The target is a Rha family transcriptional regulator from Sphingomonas, or possibly one domain of it, with the sequence: MHNPAEALIDALGGTTAVSRLTDAPLSTVHSWRKNGIPRSRLSHLRLAVKVAKVDVDFDRLAVGVTPEAARAA

The binder is an antibody Fv made of heavy (HC) and light (LC) variable domains, with the starting sequence: VH: EVQLVQSGAEVKKPGESLRISCKGSGYTFTNYYITWVRQMPGKGLEWMGRINPSDSETNYSPSFQGHVTISADKSISTAYLQWSSLKASDTAMYYCARSSKLALDRFHYWGQGTLVTVSS VL: DIQMTQSPSSLSASVGDRVTITCRASQSVYSDLNWYQQKPGKAPKLLIYAAKRLQSGVPSRFSGSGSGTDFTLTISSLQPEDFATYYCQQLVLNYPVTFGQGTKVEIK

Here is the predicted structure of the unmutated complex.
């Protein structure tokens, strides 16, 4: 079963990588795998990925990762 | 095609200096970290340290801090591992590996290895 | 430093066997855990990243599970090309990277 938030986190390099990008604690980032990624954090990640020149299709991977999108699914 | 090509095998005596190299091609060298990994004969993998080639910032394992120097010349897409005075215990295979600046230590691409033999 | 302990250190198995290798971290590494395969004279090959994600080009008989401190690499049906040494690796923020000591999988 695919979890969109978990898939995005893993594509970006895992819990440590996303923690570094967002300055969020490791435990908080890890909880997003279940709870979804807050929209403000997702916006921060999008910018950080662009600045870091990471070779990922962020817009595609980010579909459905917020708590609101996860509930609607 | 991403490639990391390492310099050839070395046979040295204790006390000698040595610099081995890892040349990256097929990608923008300064966008990725280069990490050095030691494997002593018949033993496991040991993370030595990494370098950001864009600014030469390095991070060392505590076990290797002060024993080796990691450097890079971004103008020729090459990272280096260097000893000022080799010991017999430095006999090992040395690998370089590339990682993204996000997945700092996820090593999909590796060099072929450089065997360093230090014996009197 | 985070110590990574693999079990067993070696095992003998036959083609077709289900093989399970475990890796225990001395403290939580969350999901920041990779698995590598290494054959003699060759560089390690990345199999699994983020504890359970299969690297592109790696056969689906390989799988990873776990989070926190206890992790498992499973080969569902061992093939001749799978006889190798396997390493886990943690890469948790603010800790030096460490590998497990390795698990050698040999022909029975």
């Amino acid at each position: 079963m695919h979890n969109p938030a978990e898939a995005l986190i893993d594509a970006l390099g895992g819990t440590t990588a996303v923690s570094r990008l967002t300055d969020a604690p490791l435990s908080t980032v890890h909880s997003w795998r279940k709870n979804g990624i807050p929209r403000s954090r997702l916006s921060h990640l999008r910018l950080a990925v662009k600045v870091a020149k990471v070779d990922v299709d962020f817009d595609r991977l980010a579909v459905g990762v917020t708590p609101e999108a996860a509930r609607a699914a | 095609e991403v490639q990391l090509v390492q310099s050839g095998a070395e046979v040295k005596k204790p006390g000698e200096s040595l610099r081995i190299s890892c040349k990256g091609s097929g990608y923008t060298f300064t966008n990725y970290y280069i990490t050095w990994v030691r494997q002593m004969p018949g033993k496991g993998l040991e993370w030595m340290g990494r370098i950001n080639p864009s600014d030469s910032e390095t991070n060392y394992s505590p076990s290797f801090q002060g024993h080796v120097t990691i450097s890079a010349d971004k103008s020729i897409s090459t990272a280096y591992l260097q000893w000022s005075s080799l010991k017999a215990s430095d006999t090992a295979m040395y690998y370089c590996a590339r990682s993204s600046k996000l997945a700092l230590d996820r090593f999909h691409y590796w060099g072929q290895g450089t065997l360093v033999t230090v014996s009197s | 430093d985070i110590q990574m302990t693999q079990s067993p250190s070696s095992l003998s198995a036959s083609v077709g066997d289900r093989v399970t290798i475990t890796c225990r971290a001395s403290q939580s590494v969350y999901s920041d855990l990779n698995w590598y395969q290494q054959k003699p004279g060759k560089a390690p090959k990345l199999l699994i990243y983020a504890a359970k994600r299969l690297q592109s080009g790696v056969p689906s008989r390989f799988s990873g599970s776990g989070s926190g401190t206890d992790f498992t690499l499973t080969i569902s049906s061992l093939q001749p090309e799978d006889f190798a040494t396997y390493y886990c690796q943690q890469l948790v923020l603010n800790y030096p990277v460490t590998f497990g000591q390795g698990t050698k999988v040999e022909i029975k």

Numbering is sequential along each chain and follows no antibody convention. The site is largely helical, with an acidic edge at Glu6 and Asp10, a stretch from Gly13 to Thr16 with accessible backbone, and a hydrophobic patch of Leu12, Leu21 and Val54 near Arg20. All structures and binding outcomes described here are computed, and none is measured. Each mutant is compared with its parent, the best design up to that point.

According to the model, changing HC Arg106 to His and LC Leu93 to His likely diminishes binding. In the parent, HC Arg106 in CDR-H3 hydrogen-bonds to the backbone of target Asp10, while LC Leu93 in CDR-L3 lies against target Thr16, Arg20 and Leu26. Histidine may reproduce these contacts poorly, but the mutant cannot be placed reliably, and the starting design stays.

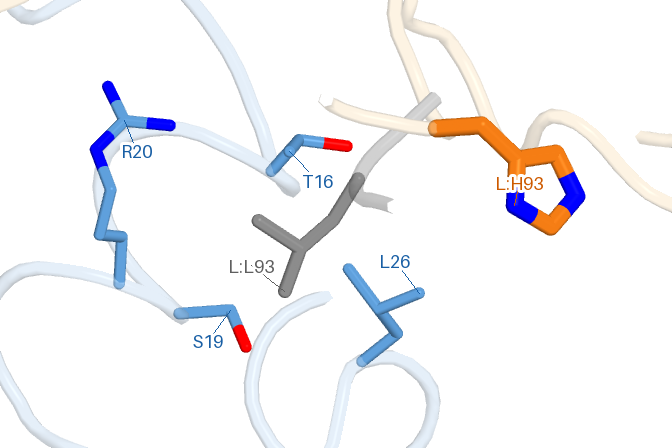
LC Leu93 (gray) to His (orange), with target Thr16, Ser19, Arg20 and Leu26 in blue. Only one of the repeated predictions is pictured each time, with dashes for its possible hydrogen bonds; a bond that most other predictions lack is treated as absent in the text.

Were the binder to take on HC Arg106 to Trp and LC Leu93 to Arg, the predicted result would be improved binding. The tryptophan gives up the bond to target Asp10 but still covers Gly13. LC Arg93 keeps the contacts of leucine and adds hydrogen bonds to target Ser19 and a salt bridge to Asp23, although it approaches the like-charged Arg20. HC Leu102 also gains contact with target Ala17. The new polar contacts may explain the gain, though neither replacement is isolated. This mutant becomes the parent.

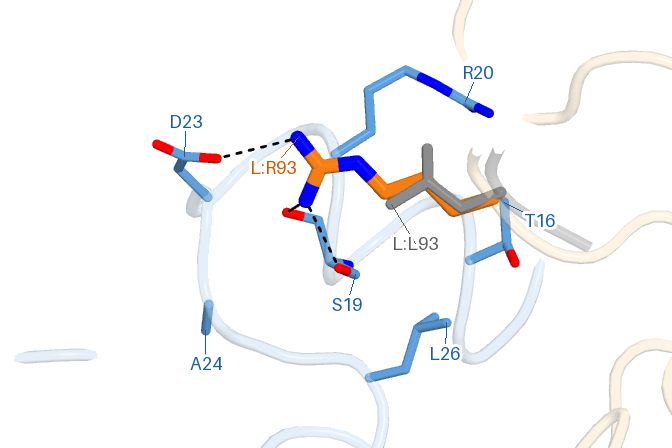
LC Leu93 to Arg, with target Thr16, Ser19, Arg20, Asp23 and Leu26.

Applied to the parent, HC Trp106 to Arg with LC Arg53 to Tyr is expected to disfavor binding strongly. LC Arg53 in CDR-L2 forms a salt bridge with target Asp10. Since HC 106 merely regains its starting residue, tyrosine is the likelier cause, although no dependable structure supports that inference.

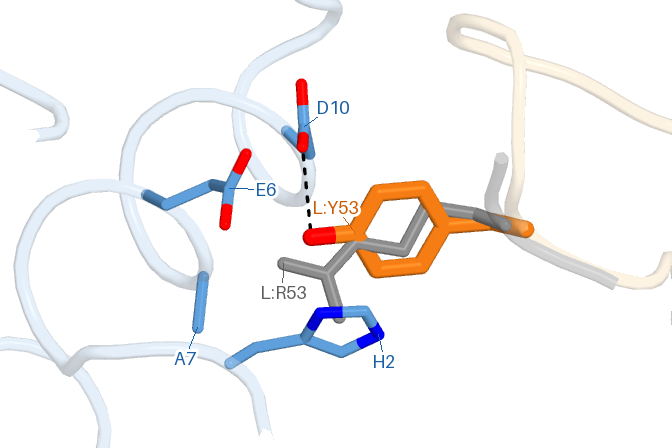
LC Arg53 to Tyr, with target His2, Glu6, Ala7 and Asp10.

Compared with the parent, the combination of HC Ala103 to Pro, LC Arg53 to Phe and LC Leu91 to Val is predicted to reduce affinity greatly. Phenylalanine offers target Asp10 no hydrogen bond, proline may distort CDR-H3 near target Gly13, and valine may disturb the backbone bond from LC 91 to target Thr16. The binding mode is too uncertain to choose among these explanations.

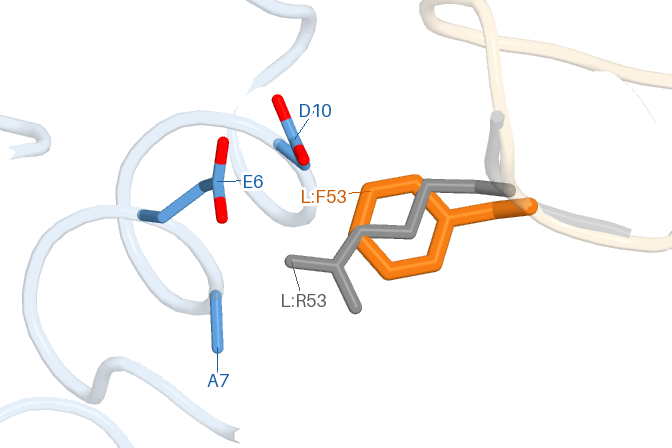
LC Arg53 to Phe, overlaid on the parent's pose, with target Glu6, Ala7 and Asp10.

The mutant carrying LC Tyr30 to Arg and LC Asp32 to Asn is modelled to bind far less tightly than the parent. Both positions lie in CDR-L1, where Tyr30 rests on target Thr15, Leu26, Ser27 and His30, and Asp32 hydrogen-bonds to the backbone of target Thr15 and Thr16 and to the Thr16 side chain. A carboxylate suits the free amide groups at the start of a helix, so asparagine may be a weaker partner, although the mutant's own contacts are unresolved.

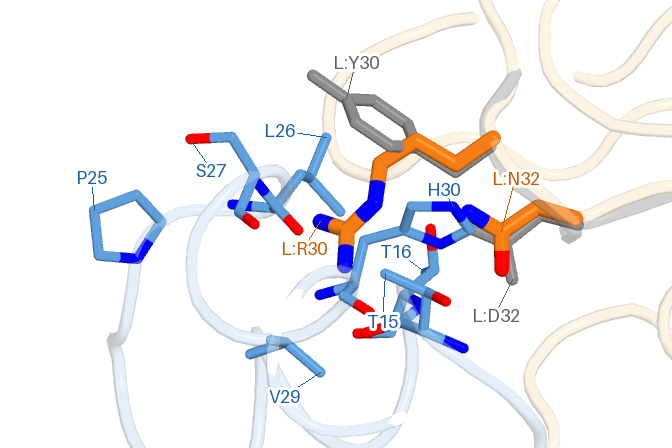
LC Asp32 to Asn and Tyr30 to Arg, overlaid on the parent's pose, with target Thr15, Thr16, Leu26 and His30.

By the model's account, HC Ala103 to Met, LC Tyr30 to Phe and LC Ser31 to Phe together likely diminish binding. HC Ala103 only grazes target Gly13, as LC Ser31 does target Thr15, His30 and Arg33. Added bulk or the missing tyrosine hydroxyl could be responsible, but no reliable complex emerges.

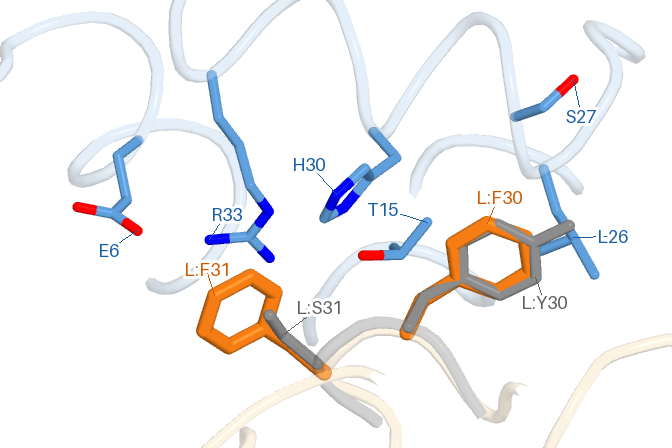
LC Tyr30 to Phe and Ser31 to Phe, with target Thr15, Leu26, His30 and Arg33.

Were the binder to adopt LC Tyr30 to Glu, LC Ser31 to Gly and LC Asp32 to Phe, a large loss of binding would be expected. The mutant has no settled placement. It lacks both the ring that meets target Leu26 and His30 and the carboxylate that binds Thr15 and Thr16, which plausibly undoes the hold of CDR-L1.

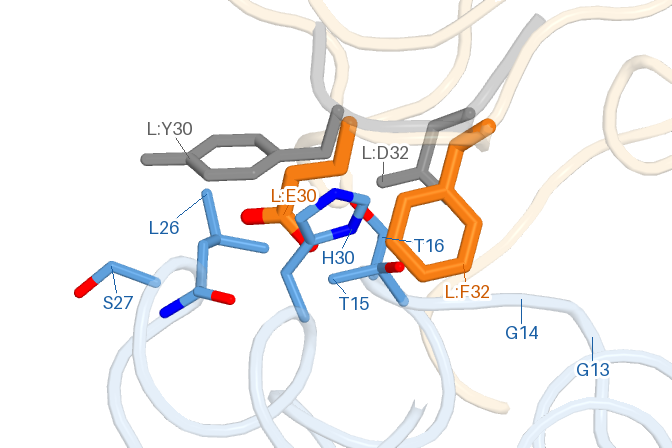
LC Asp32 to Phe and Tyr30 to Glu, overlaid on the parent's pose, with target Thr15, Thr16, Leu26 and His30.

Introduced into the parent, HC Trp106 to Pro with LC Lys52 to Gly is computed to disfavor binding heavily. Glycine cannot make the salt bridge from LC Lys52 to target Glu6, and proline removes the indole lying over target Gly13. Either could also reshape its loop, but the new geometry is uncertain.

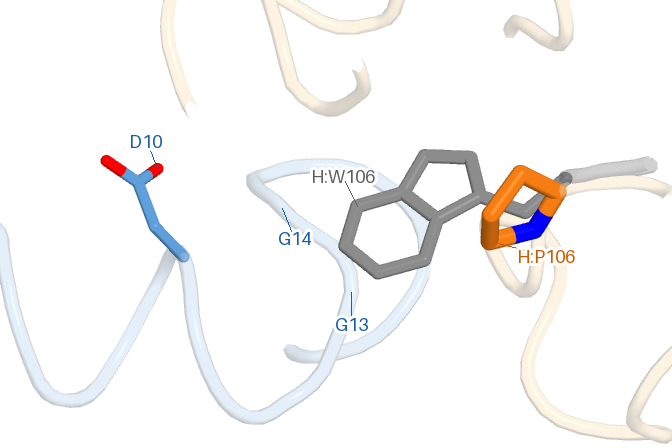
HC Trp106 to Pro, with target Asp10, Gly13 and Gly14.

Relative to the parent, HC Trp106 to Asn, LC Tyr30 to His and LC Arg53 to Tyr are predicted to reduce affinity sharply. The partners of target Gly13, Leu26 and Asp10 change at once, and no trustworthy pose results. An aromatic residue at LC 53 again accompanies a large loss, though its share is unknown.

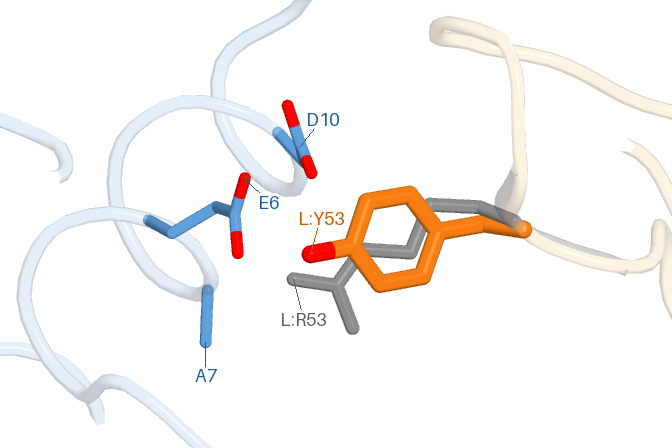
LC Arg53 to Tyr, overlaid on the parent's pose, with target Glu6, Ala7 and Asp10.

The mutant with HC Leu104 to Arg, HC Trp106 to Arg and LC Ala50 to Ser is predicted to bind more tightly than the parent. HC Arg106 recovers its bond to the backbone of target Asp10, and LC Ser50 adds a hydrogen bond to the same residue, which alanine only touches. HC Arg104 lies against target Arg20 as leucine does, despite their like charges, while the charge of LC Arg93 no longer sits near Arg20. Fuller hydrogen bonding around Asp10 is a plausible explanation, but the effects cannot be separated. All three replacements are carried forward.

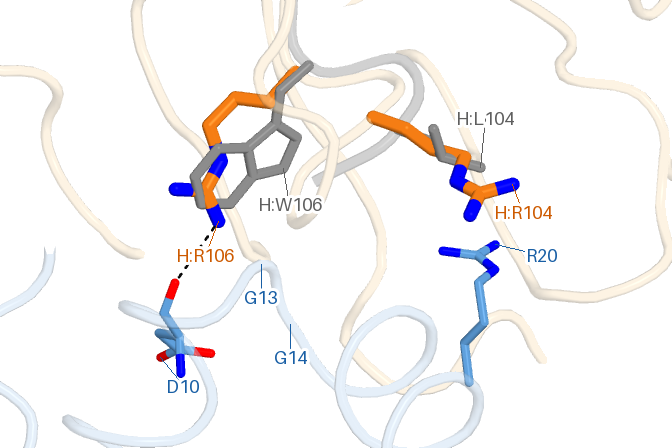
HC Trp106 to Arg and Leu104 to Arg, with target Asp10, Gly13, Gly14 and Arg20.

The model indicates that HC Leu102 to Ile, HC Arg104 to Pro and LC Arg53 to Tyr likely diminish binding greatly. Isoleucine still meets target Leu12, Leu21 and Val54, but proline nearly loses contact with Arg20. Tyrosine reaches target His2 and trades the Asp10 salt bridge for a hydrogen bond. Lost packing at Arg20 and a poorly suited ring at LC 53 may both contribute.

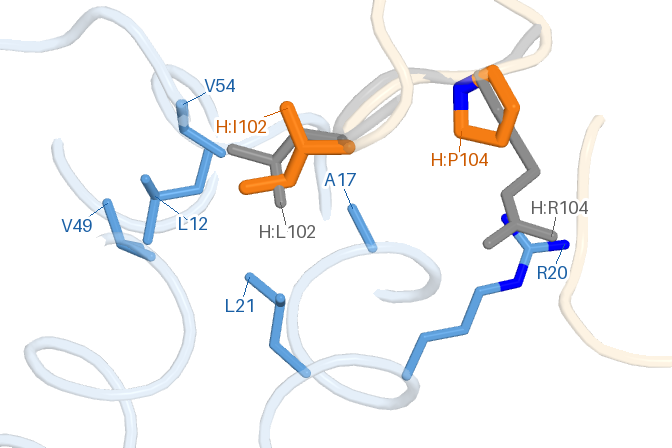
HC Leu102 to Ile and Arg104 to Pro, with target Leu12, Arg20, Leu21 and Val54.

Were the parent to take on HC Leu102 to Tyr, HC Arg106 to Lys and LC Tyr30 to Arg, the computed result would be a severe loss of binding. Tyrosine may be too large for the hydrophobic patch, lysine has fewer ways to hydrogen-bond to the target backbone, and the CDR-L1 ring is gone. Without a credible pose, these explanations remain conjecture.

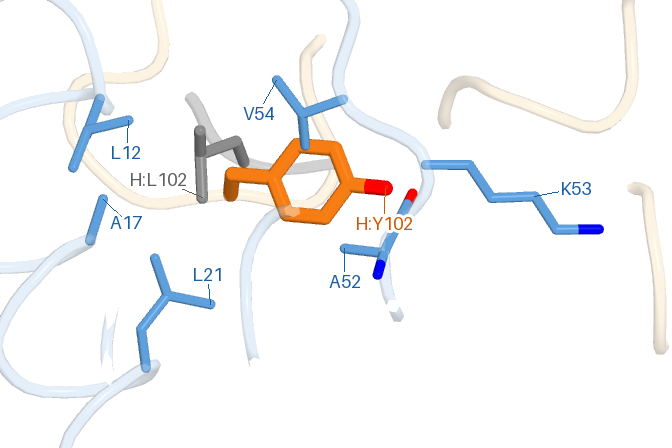
HC Leu102 to Tyr, overlaid on the parent's pose, with target Leu12, Ala17, Leu21 and Val54.

Applied to the parent, LC Ser31 to Arg, LC Tyr49 to Phe and LC Lys52 to Pro are predicted to disfavor binding. Proline touches target His2 but forfeits the salt bridge to Glu6. LC Arg31 takes over that bridge, at the price of lying against the like-charged target Arg33. The framework position LC 49 stays marginal, HC Arg106 gains contact with target Gly13, and LC Leu91 loses its backbone bond to target Thr16. The relocated bridge apparently does not offset these costs.

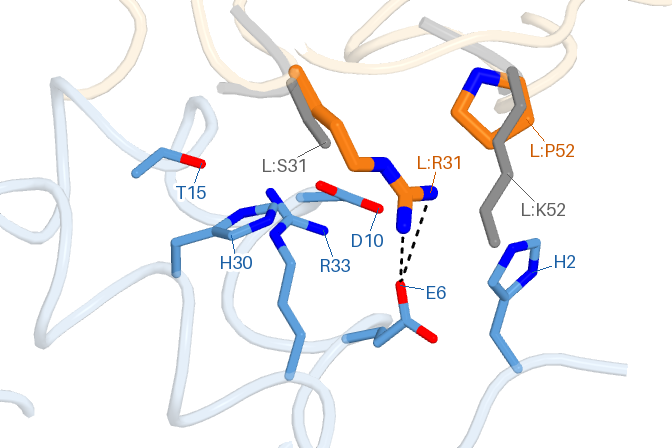
LC Ser31 to Arg and Lys52 to Pro, with target His2, Glu6 and Arg33.

The single replacement LC Asn94 to Asp, compared with the parent, is predicted to enhance affinity. Neither residue makes steady contact with the target, so the effect of this CDR-L3 position is presumably indirect, through loop shape or charge. HC Arg106 gains packing and a backbone hydrogen bond at target Gly13, and LC Val92 meets target Leu26. Meanwhile target Thr16 loses packing from LC Asp32 and Arg93 and its bond to LC Leu91. These mixed shifts do not clearly explain the gain. The mutant becomes the parent.

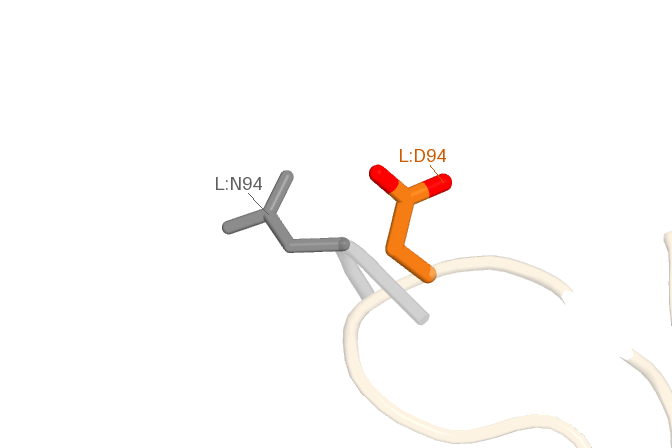
LC Asn94 to Asp, with no target residue near enough to be drawn.

The LC Arg53 to Asn mutant is expected to bind about as tightly as the parent. A hydrogen bond replaces the salt bridge to target Asp10, LC Ser50 loses its own bond to that residue, and LC Lys52 gains contact with target His2. A positive charge at LC 53 therefore appears dispensable when a compact polar group takes its place. The parent keeps its arginine.

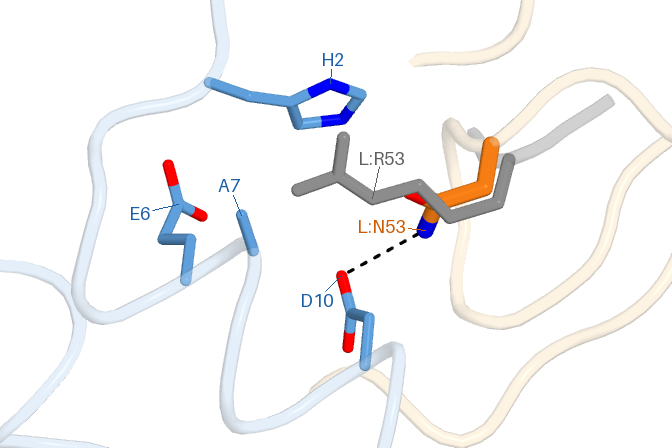
LC Arg53 to Asn, with target His2, Glu6, Ala7 and Asp10.

On the model's evidence, HC Arg106 to Tyr with LC Arg53 to Lys likely diminishes binding severely. The mutant cannot be positioned with confidence, but tyrosine is unlikely to reproduce the bonds from HC Arg106 to the backbone of target Asp10 and Gly13. Lysine keeps the charge at LC 53 with a different hydrogen-bonding geometry, and may also contribute.

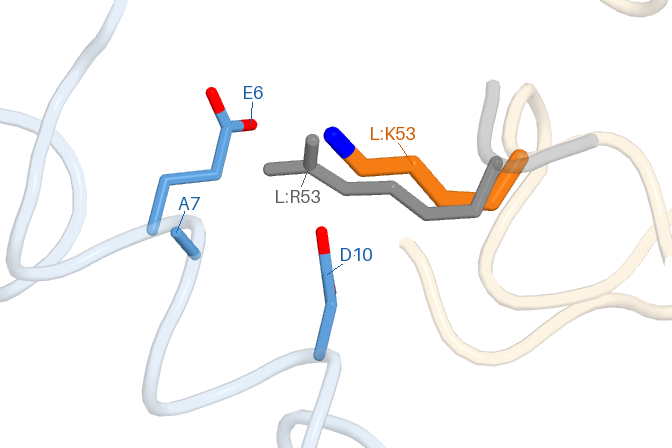
LC Arg53 to Lys, with target Glu6, Ala7 and Asp10.

Were the binder to acquire HC Arg104 to Asn, LC Ser31 to Thr and LC Arg93 to Ser, the predicted result would be much weaker binding. Threonine gains a hydrogen bond to target Arg33, but asparagine scarcely reaches Arg20, and serine loses both the backbone bond to Thr16 and the packing against Leu26. HC Arg106 also loses its bond to target Gly13. The losses suggest that side-chain length matters at HC 104, LC 93 or both.

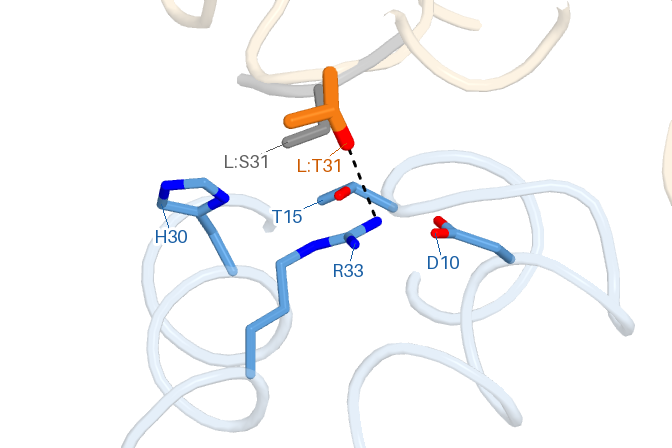
LC Ser31 to Thr, with target Asp10, Thr15, His30 and Arg33.

Made in the parent, HC Leu102 to Ile, LC Ser31 to Pro and LC Tyr49 to Ser are modelled to disfavor binding strongly. The complex is poorly defined, so contacts offer no explanation. Isoleucine reaches the hydrophobic patch in an earlier mutant but may fit less well, proline may strain CDR-L1, and serine may weaken framework support near target Asp10.

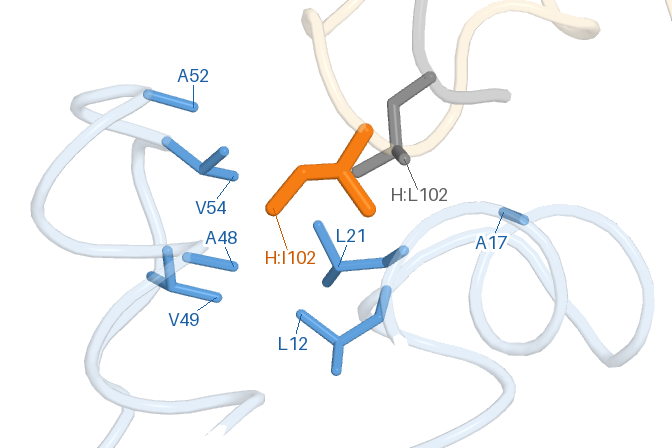
HC Leu102 to Ile, with target Leu12, Ala17, Leu21 and Val54.

The best design overall carries HC Leu104 to Arg, LC Ala50 to Ser, LC Leu93 to Arg and LC Asn94 to Asp, with HC 106 back at its original arginine. It is predicted to bind far better than the starting design, through a confidently modelled interface, and has the sequence: VH: EVQLVQSGAEVKKPGESLRISCKGSGYTFTNYYITWVRQMPGKGLEWMGRINPSDSETNYSPSFQGHVTISADKSISTAYLQWSSLKASDTAMYYCARSSKLARDRFHYWGQGTLVTVSS VL: DIQMTQSPSSLSASVGDRVTITCRASQSVYSDLNWYQQKPGKAPKLLIYSAKRLQSGVPSRFSGSGSGTDFTLTISSLQPEDFATYYCQQLVRDYPVTFGQGTKVEIK

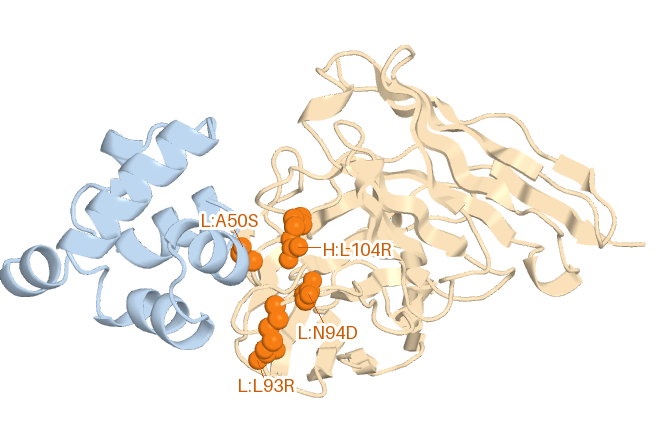
The final complex, with the target pale blue, the binder pale orange and the side chains that differ from the start as orange spheres.

For this target, the predictions favor a binder that surrounds Asp10 with hydrogen-bond donors: serine at LC 50, arginine or asparagine at LC 53, and arginine at HC 106, which also binds the backbone of target Gly13. They favor leucine at HC 102 on the hydrophobic patch, tyrosine at LC 30 against target Leu26 and His30, aspartate at LC 32 facing target Thr15 and Thr16, and lysine at LC 52 beside target Glu6. Long side chains, here arginines, appear to suit HC 104 and LC 93, and aspartate helps at LC 94 without steady contact.

The predictions disfavor mutants with aromatic residues at LC 53, prolines in the contacting loops, short side chains at HC 104 and LC 93, or replacements of HC Leu102, LC Tyr30 and LC Asp32. Only aspartate at LC 94 and asparagine at LC 53 are tested alone, so the other preferences are inferences from combined replacements and modelled contacts.